# Redesigning a minibinder against YxiS

The target is YxiS, from Bacillota.

Target sequence: MNDKDKIIIDNYQQNEKMMILVFAQWCVNNDLDPLEVYYKAYPHQQQNKVLEEMTEQTVAKEEADFIATETVLQALQLFGNDDLAFTVQEEAENFIKRSHK

Starting binder sequence: ESSKRFIRIMLRLFIILIILKNQGASRETKESFIDSMYDYIKENFSEEDADKFYEQMKSFISQ

Predicted complex (target, then binder):
């Protein structure tokens, strides 16, 4: 693998981490555990250390910027995480139902 | 807390790029944003942080 290929792969991997951070922070902002939501979408996957790492990088919702659900869905779909995007959509619909009570 | 300030800024900038990409913003618009944020990061954090940001975000807008 040449040096140019290494740079391309590393940049893609760092962008995947940022996508995971968007997802994780959205979960925290909505009082969800990112790990629980992730394993609901992928119940047979082994431990995801990158998700654990990025979850540790989140901040309390009182300190965080607002993240629209649509932004999370678009980020997840850009990286091919359609099952997780579906789960995020379901969780967001549950919030809407609860906020109308 | 201080160590998380950079990550919060990176998250905010990444979200803006996602929005621009989804709105069909031109490559020139996205590159101009990246250039402006490079200067901001360089001044407020480090040139090393700005270089990492620049390479990462250029990769993202080409994706």
């Amino acid at each position: 693998m040449n040096d140019k290929d290494k740079i391309i792969i590393d940049n893609y991997q760092q962008n995947e981490k940022m996508m995971i951070l968007v997802f994780a922070q959205w979960c925290v902002n909505n009082d969800l555990d990112p790990l629980e939501v992730y394993y609901k979408a992928y119940p047979h996957q082994q431990q995801n250390k990158v998700l654990e790492e990025m979850t540790e990088q989140t901040v309390a919702k009182e300190e965080a910027d607002f993240i629209a659900t649509e932004t999370v869905l678009q980020a997840l779909q850009l990286f091919g995480n359609d099952d997780l995007a579906f789960t995020v959509q379901e969780e967001a619909e549950n919030f809407i139902k609860r906020s109308h009570k | 807390e201080s160590s998380k300030r950079f990550i919060r800024i990176m998250l905010r900038l990444f979200i803006i790029l996602i929005i621009l990409k989804n709105q069909g913003a031109s490559r020139e618009t996205k590159e101009s944003f990246i250039d402006s944020m490079y200067d901001y990061i360089k001044e407020n954090f480090s040139e090393e942080d700005a270089d990492k940001f620049y390479e990462q975000m250029k990769s993202f807008i080409s994706q």

All structures and binding changes described here come from computational predictions, not from measurements.

## Step 1: Positions 4, 7 and 56

Changing Lys4 to Ile, Ile7 to Glu and Gln56 to Ser gave far weaker predicted binding than the starting design, our first template. The variant could not be placed reliably. Lys4 had hydrogen-bonded to the backbone of target Glu56 and Thr58, Ile7 had rested on target Gln57, and Gln56 had hydrogen-bonded to target Gln14 and Asn15. Any of these could have mattered.

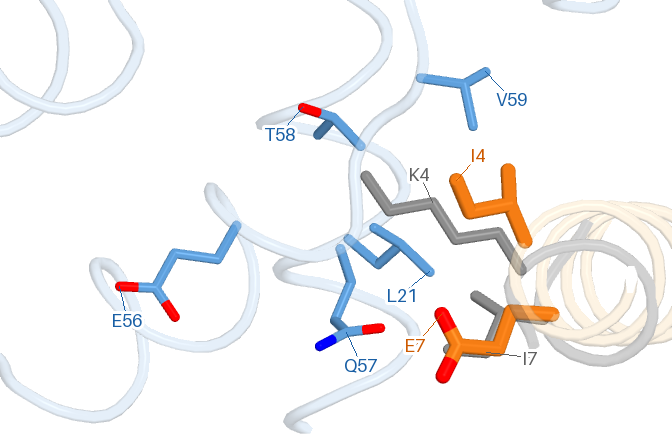
Lys4 to Ile and Ile7 to Glu, overlaid on the earlier pose near target Glu56 to Val59, with old side chains gray, new ones orange and target residues blue. Only one of the repeated predictions is pictured each time, with dashes for its possible hydrogen bonds; the text follows the consensus of the predictions, so the two can differ.

## Step 2: Positions 19, 60 and 63

The short version for Ile19 to Thr, Phe60 to Trp and Gln63 to Glu: likely much worse binding. No dependable pose emerged. Ile19 had only grazed target Thr71, but Phe60 and Gln63, at the binder's C-terminal end, had both leaned on target Phe79. A larger ring or a negative charge may suit that greasy patch poorly.

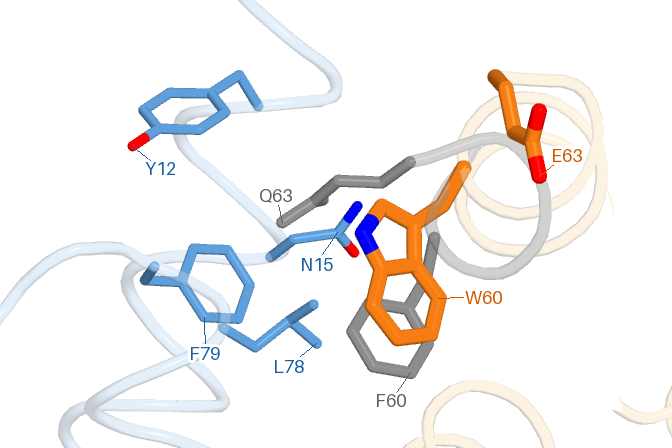
Phe60 to Trp and Gln63 to Glu, with target Tyr12, Asn15, Leu78 and Phe79.

## Step 3: Position 11

Introduced into the template, Leu11 to Gln produced a large predicted loss in binding. The leucine, on the binder's first helix, had sat against target Leu21, Val22 and Gln25. This change alone left the docking uncertain, suggesting that the spot needs a nonpolar side chain.

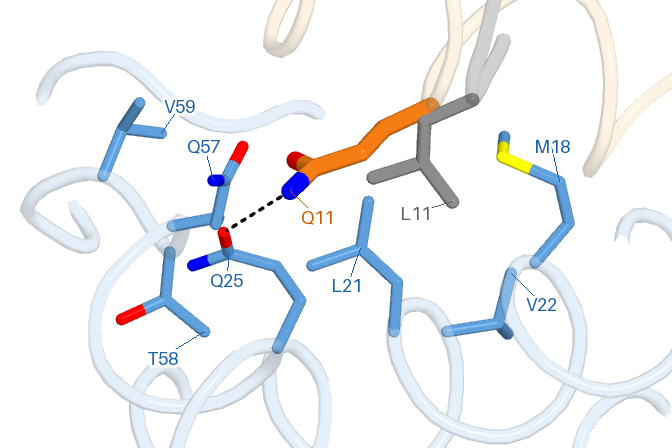
Leu11 to Gln beside target Leu21, Val22 and Gln25.

## Step 4: Position 12

With Arg12 changed to Asn, the modelled hold on the target was about the same. A salt bridge to Asp65, in a target loop, became a hydrogen bond to the same residue. A neutral partner apparently served as well as a charged one, and the template kept arginine.

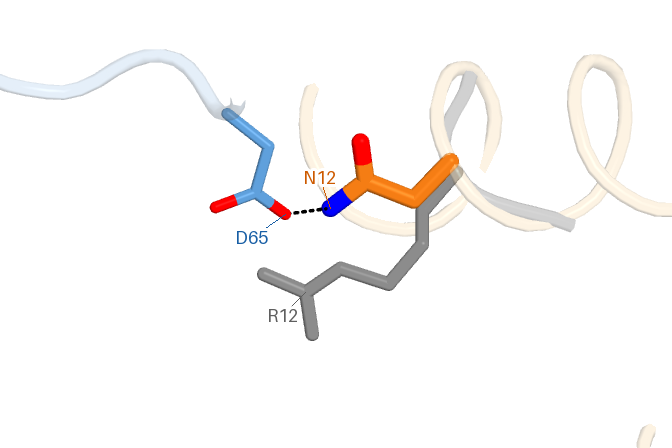
Arg12 to Asn next to target Asp65.

## Step 5: Positions 14, 18 and 60

The variant with Phe14 to Ser, Ile18 to Asp and Phe60 to Tyr was predicted to bind much more weakly than the template. Its position on the target was unresolved. Phe14 had covered target Met18 and Val22, Ile18 target Thr71 and Ala75, and Phe60 target Asn15, Leu78 and Phe79. Each change added polarity to a largely hydrophobic contact, a plausible shared cause.

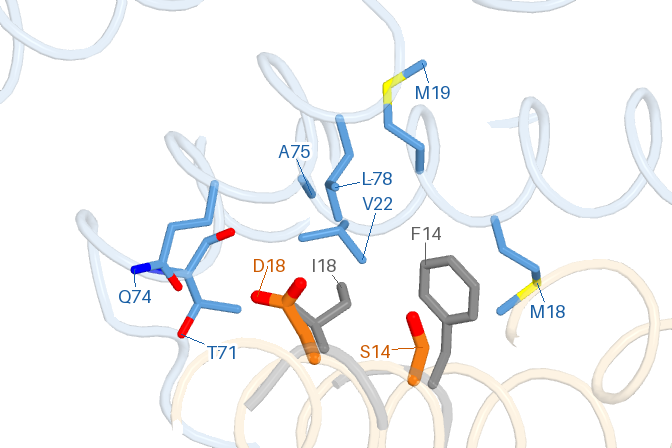
Phe14 to Ser and Ile18 to Asp, overlaid on the earlier pose near target Met18, Val22, Thr71 and Ala75.

## Step 6: Position 4

Lys4 to His underperformed the template in the prediction, and yielded no trustworthy pose. Lysine's long, charged side chain can reach backbone carbonyls such as those of target Glu56 and Thr58. The shorter, mostly neutral histidine probably could not do the same job.

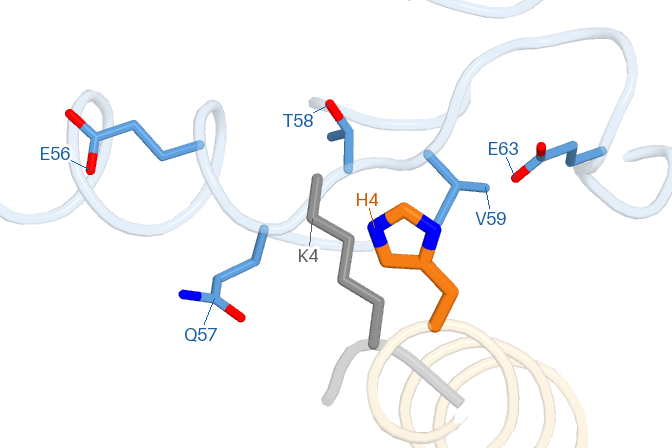
Lys4 to His near target Glu56, Gln57, Thr58 and Val59.

## Step 7: Positions 11, 59 and 63

For Leu11 to Met, Ser59 to Ala and Gln63 to Leu, the forecast was much better binding, and this became the template. Met11 kept leucine's partners and also reached target Ile67. Ala59 still sat against target Asn11, and Leu63 against target Tyr12 and Phe79, both now with nonpolar side chains. Better hydrophobic packing plausibly outweighed the lost hydrogen bond from binder Asn22 to target Gln74, though no single change can claim the credit.

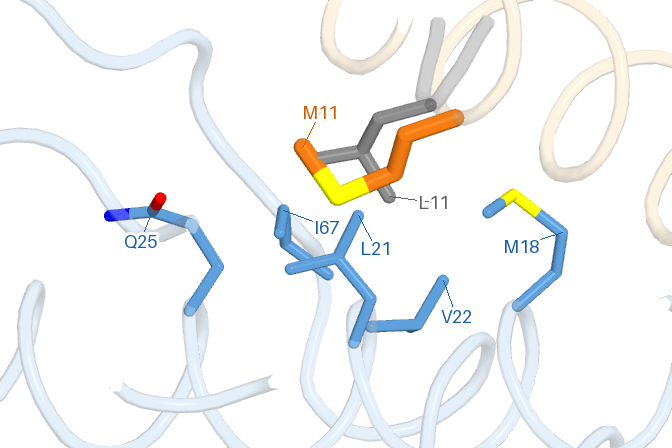
Leu11 to Met among target Leu21, Val22, Gln25 and Ile67.

## Step 8: Positions 12, 55 and 56

Introducing Arg12 to His, Glu55 to Lys and Gln56 to Leu produced a loss in computed binding. His12 hydrogen-bonded to target Asp65, and Lys55 settled against target Asn11. Leu56 stayed against target Gln14 and Asn15 but lacked glutamine's side-chain hydrogen bonds to them. That may have been the cost, although binder Phe14 and Ile18 also shed contacts.

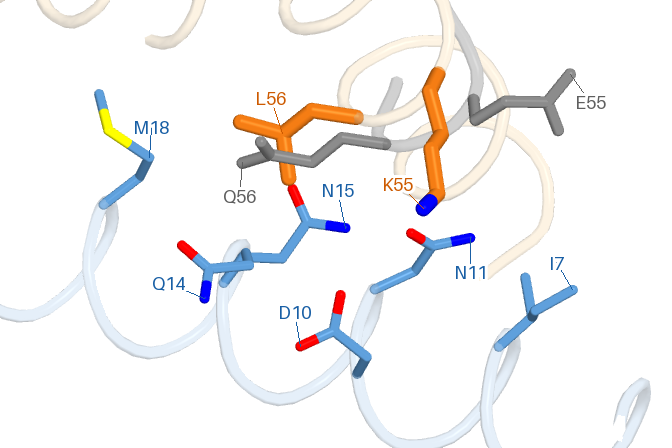
Gln56 to Leu and Glu55 to Lys, with target Asn11, Gln14 and Asn15.

## Step 9: Position 60

Phe60 to Leu made the predicted hold much tighter, and was carried forward. Leucine, on the third helix, kept target Asn15 and Phe79 while giving up Leu78. Elsewhere, binder Ile7 gained target Met18 and Leu21, and binder Phe14 gained target Ala75, though Met11 and Ile18 lost some packing. The smaller side chain may have let the whole binder seat more comfortably.

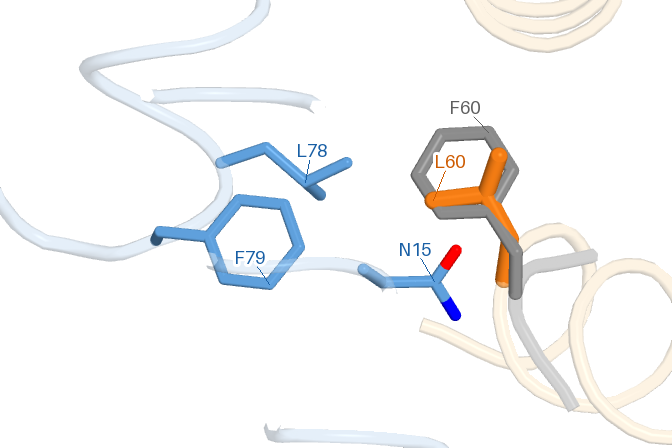
Phe60 to Leu beside target Asn15, Leu78 and Phe79.

## Step 10: Positions 1, 8 and 19

The variant with Glu1 to Ser, Arg8 to His and Ile19 to Glu was a stronger binder in the model, and became the template. Position 1 had no lasting target contact before or after. His8 lost arginine's hydrogen bond to target Gln25 but kept the one to the Gln57 backbone, along with packing on Val59. Glu19 turned a glancing touch on target Thr71 into packing and a hydrogen bond. Carboxylates pair well with hydroxyls, so this may have contributed.

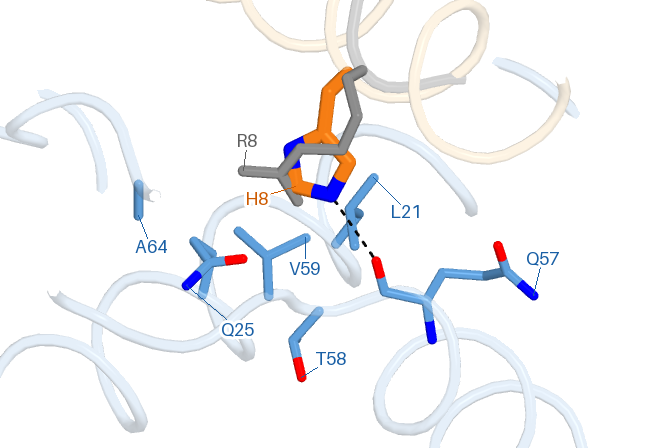
Arg8 to His near target Gln25, Gln57 and Val59.

## Step 11: Position 60

Leu60 to Ile fell short of the template in predicted binding. Isoleucine kept target Asn15 but lost Phe79, and binder Leu63 came off target Tyr12. These isomers differ in where they branch, so shape seems to matter here as well as hydrophobicity.

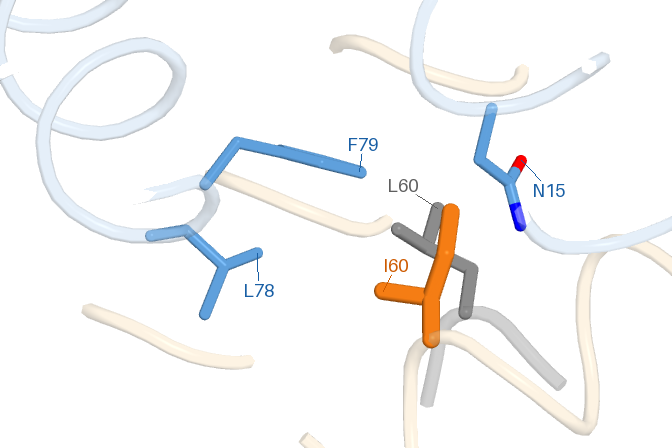
Leu60 to Ile with target Asn15, Leu78 and Phe79.

## Step 12: Positions 14, 18 and 60

Phe14 to Ile, Ile18 to Tyr and Leu60 to Ser meant likely much worse binding. The model found no convincing arrangement. Phe14 had spanned target Asn15, Met18, Met19, Val22 and Phe79, and Leu60 had shared Asn15 and Phe79, whereas Ile18 only skimmed the target. Shrinking the two well-packed residues probably hollowed out the interface.

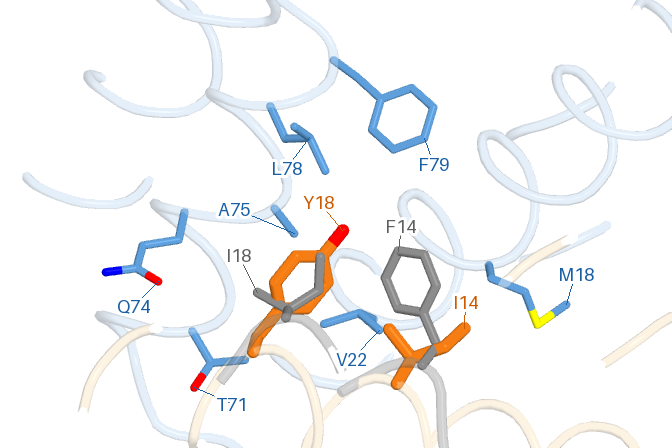
Phe14 to Ile and Ile18 to Tyr near target Met18, Val22, Ala75 and Phe79.

## Step 13: Positions 11, 19 and 59

Together, Met11 to Ile, Glu19 to Asp and Ala59 to Phe produced a steep predicted loss in binding. Of methionine's partners, Ile11 retained only target Leu21, and binder Ile7 slipped off target Met18 and Leu21. Asp19 still hydrogen-bonded to target Thr71, while Phe59 spread across target Ile8, Asn11 and Tyr12. Those added contacts apparently did not make up for the thinner packing along the first helix.

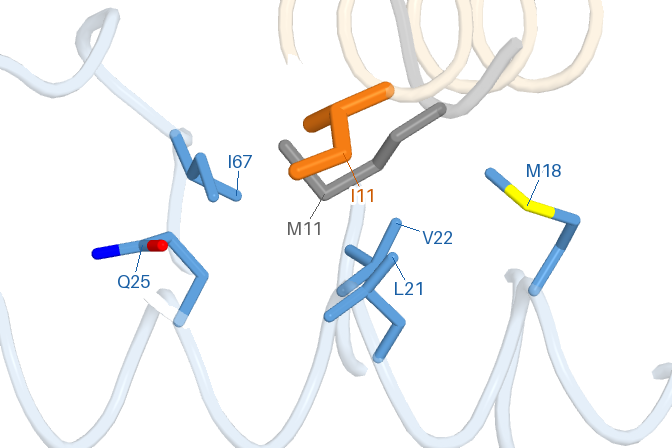
Met11 to Ile among target Leu21, Val22, Gln25 and Ile67.

## Step 14: Position 55

Glu55 to Gln left the computed hold essentially unchanged, and was not adopted. Glutamate had brushed target Asn11, and glutamine brushed target Ile7 and Asn11. Charge seemed to matter little at this edge of the interface.

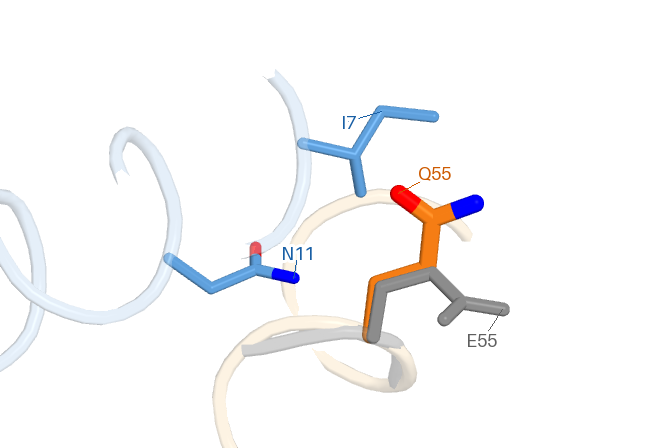
Glu55 to Gln near target Ile7 and Asn11.

## Step 15: Positions 21, 57 and 60

Set against the template, the variant with Lys21 to Leu, Met57 to Glu and Leu60 to Met was a far weaker predicted binder. Positions 21 and 57 stayed in marginal contact with target Leu78 and Asn15, respectively. Met60 lost target Phe79, and binder Leu63 lost target Tyr12 and Phe79. This resembled step 11, though a new charge at position 57 could also have disturbed the helix.

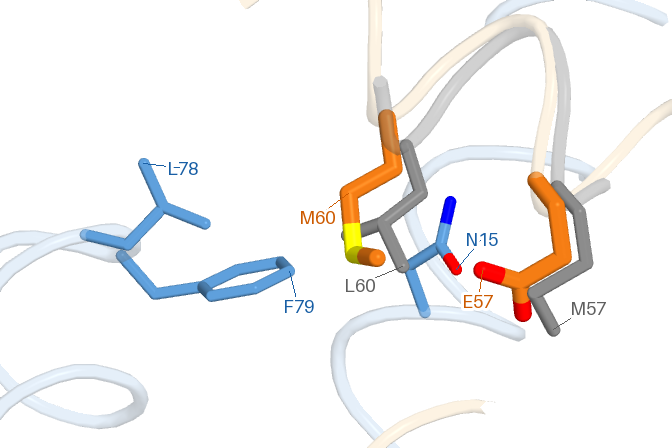
Leu60 to Met and Met57 to Glu, with target Asn15, Leu78 and Phe79.

## Step 16: Positions 8, 18 and 19

His8 to Tyr, Ile18 to Asn and Glu19 to Leu were predicted to underperform the template. Tyr8 traded the backbone hydrogen bond with target Gln57 for hydrogen bonds with Asp65. Asn18 only grazed target Leu78, and Leu19 let go of target Thr71. Binder Ile7 and Leu60 also lost hydrophobic partners, which the new polar contacts apparently could not offset.

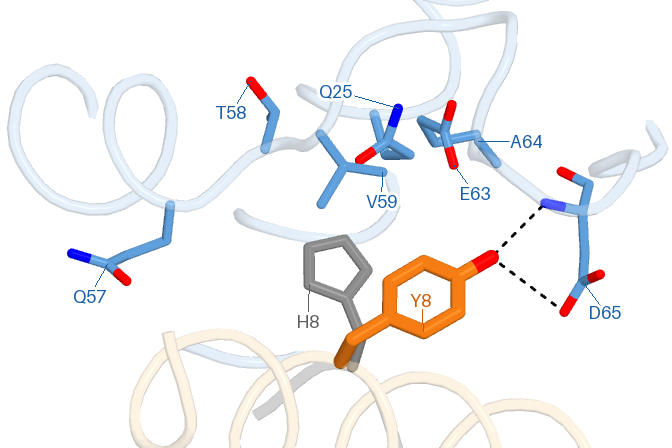
His8 to Tyr near target Gln57, Val59 and Asp65.

## Step 17: Positions 11, 21 and 63

The outlook for Met11 to Gln, Lys21 to His and Leu63 to Glu was much worse binding, by prediction. Gln11 hydrogen-bonded to the backbone of target Leu21 but abandoned Val22, Gln25 and Ile67. His21 lost a faint touch on target Leu78, and Glu63 left target Tyr12, Leu78 and Phe79 altogether. As in step 3, polar groups seemed poor substitutes for hydrophobic packing.

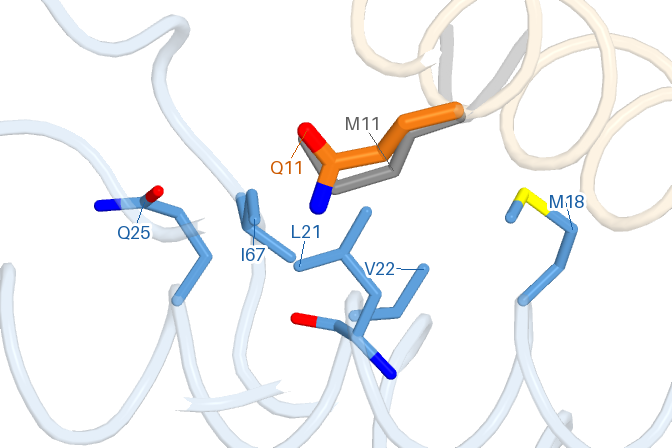
Met11 to Gln beside target Leu21, Val22, Gln25 and Ile67.

## Step 18: Positions 14, 59 and 63

Introducing Phe14 to Asn, Ala59 to Arg and Leu63 to Val caused a large drop in modelled binding. Asn14 kept only a light touch on target Met18, Arg59 skimmed target Asn11 and Asn15, and Val63 made no lasting contact. Binder Gln56 also lost a hydrogen bond to target Asn15. The shorter side chains at 14 and 63 probably left the hydrophobic surface uncovered.

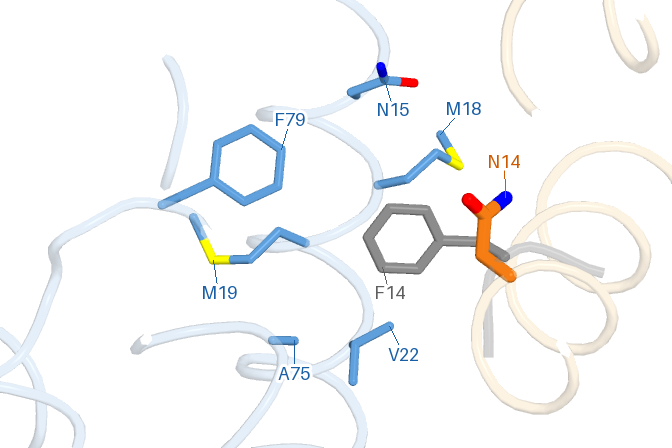
Phe14 to Asn with target Asn15, Met18, Met19, Val22 and Phe79.

## The final design

The best design came from step 10, with a confidently modelled interface and far better predicted binding than the start. It carried Ser1, His8, Met11, Glu19, Ala59, Leu60 and Leu63.

Final sequence: SSSKRFIHIMMRLFIILIELKNQGASRETKESFIDSMYDYIKENFSEEDADKFYEQMKALISL

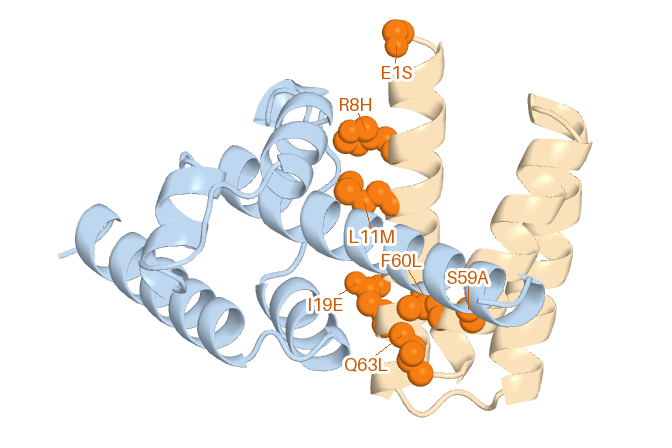
The final complex, with the target pale blue, the binder pale orange and side chains that differ from the start as orange spheres.

## What YxiS wants from a binder

The predictions favored a hydrophobic center. On the first helix, that meant Met11 reaching target Leu21, Val22 and Ile67, and aromatic Phe14 covering target Met18, Met19 and Phe79, supported by Ile7 and Ile15. At the C-terminal end, they favored leucines at 60 and 63 against target Phe79, beside a small Ala59. Leu60 was the only gain traced to a single change.

Around that center, the favored design placed polar side chains: Lys4 and His8 on the backbone of target residues 56 to 58, Glu19 on target Thr71, and Gln56 on target Asn15. Positions 12 and 55 tolerated neutral amides.

The predictions argued against glutamine at 11, histidine at 4 and isoleucine at 60, each tested alone. Smaller residues at 14, glutamate or valine at 63, bulk at 59 and other replacements at 60 also fared badly, but only alongside other changes, so those warnings are less certain.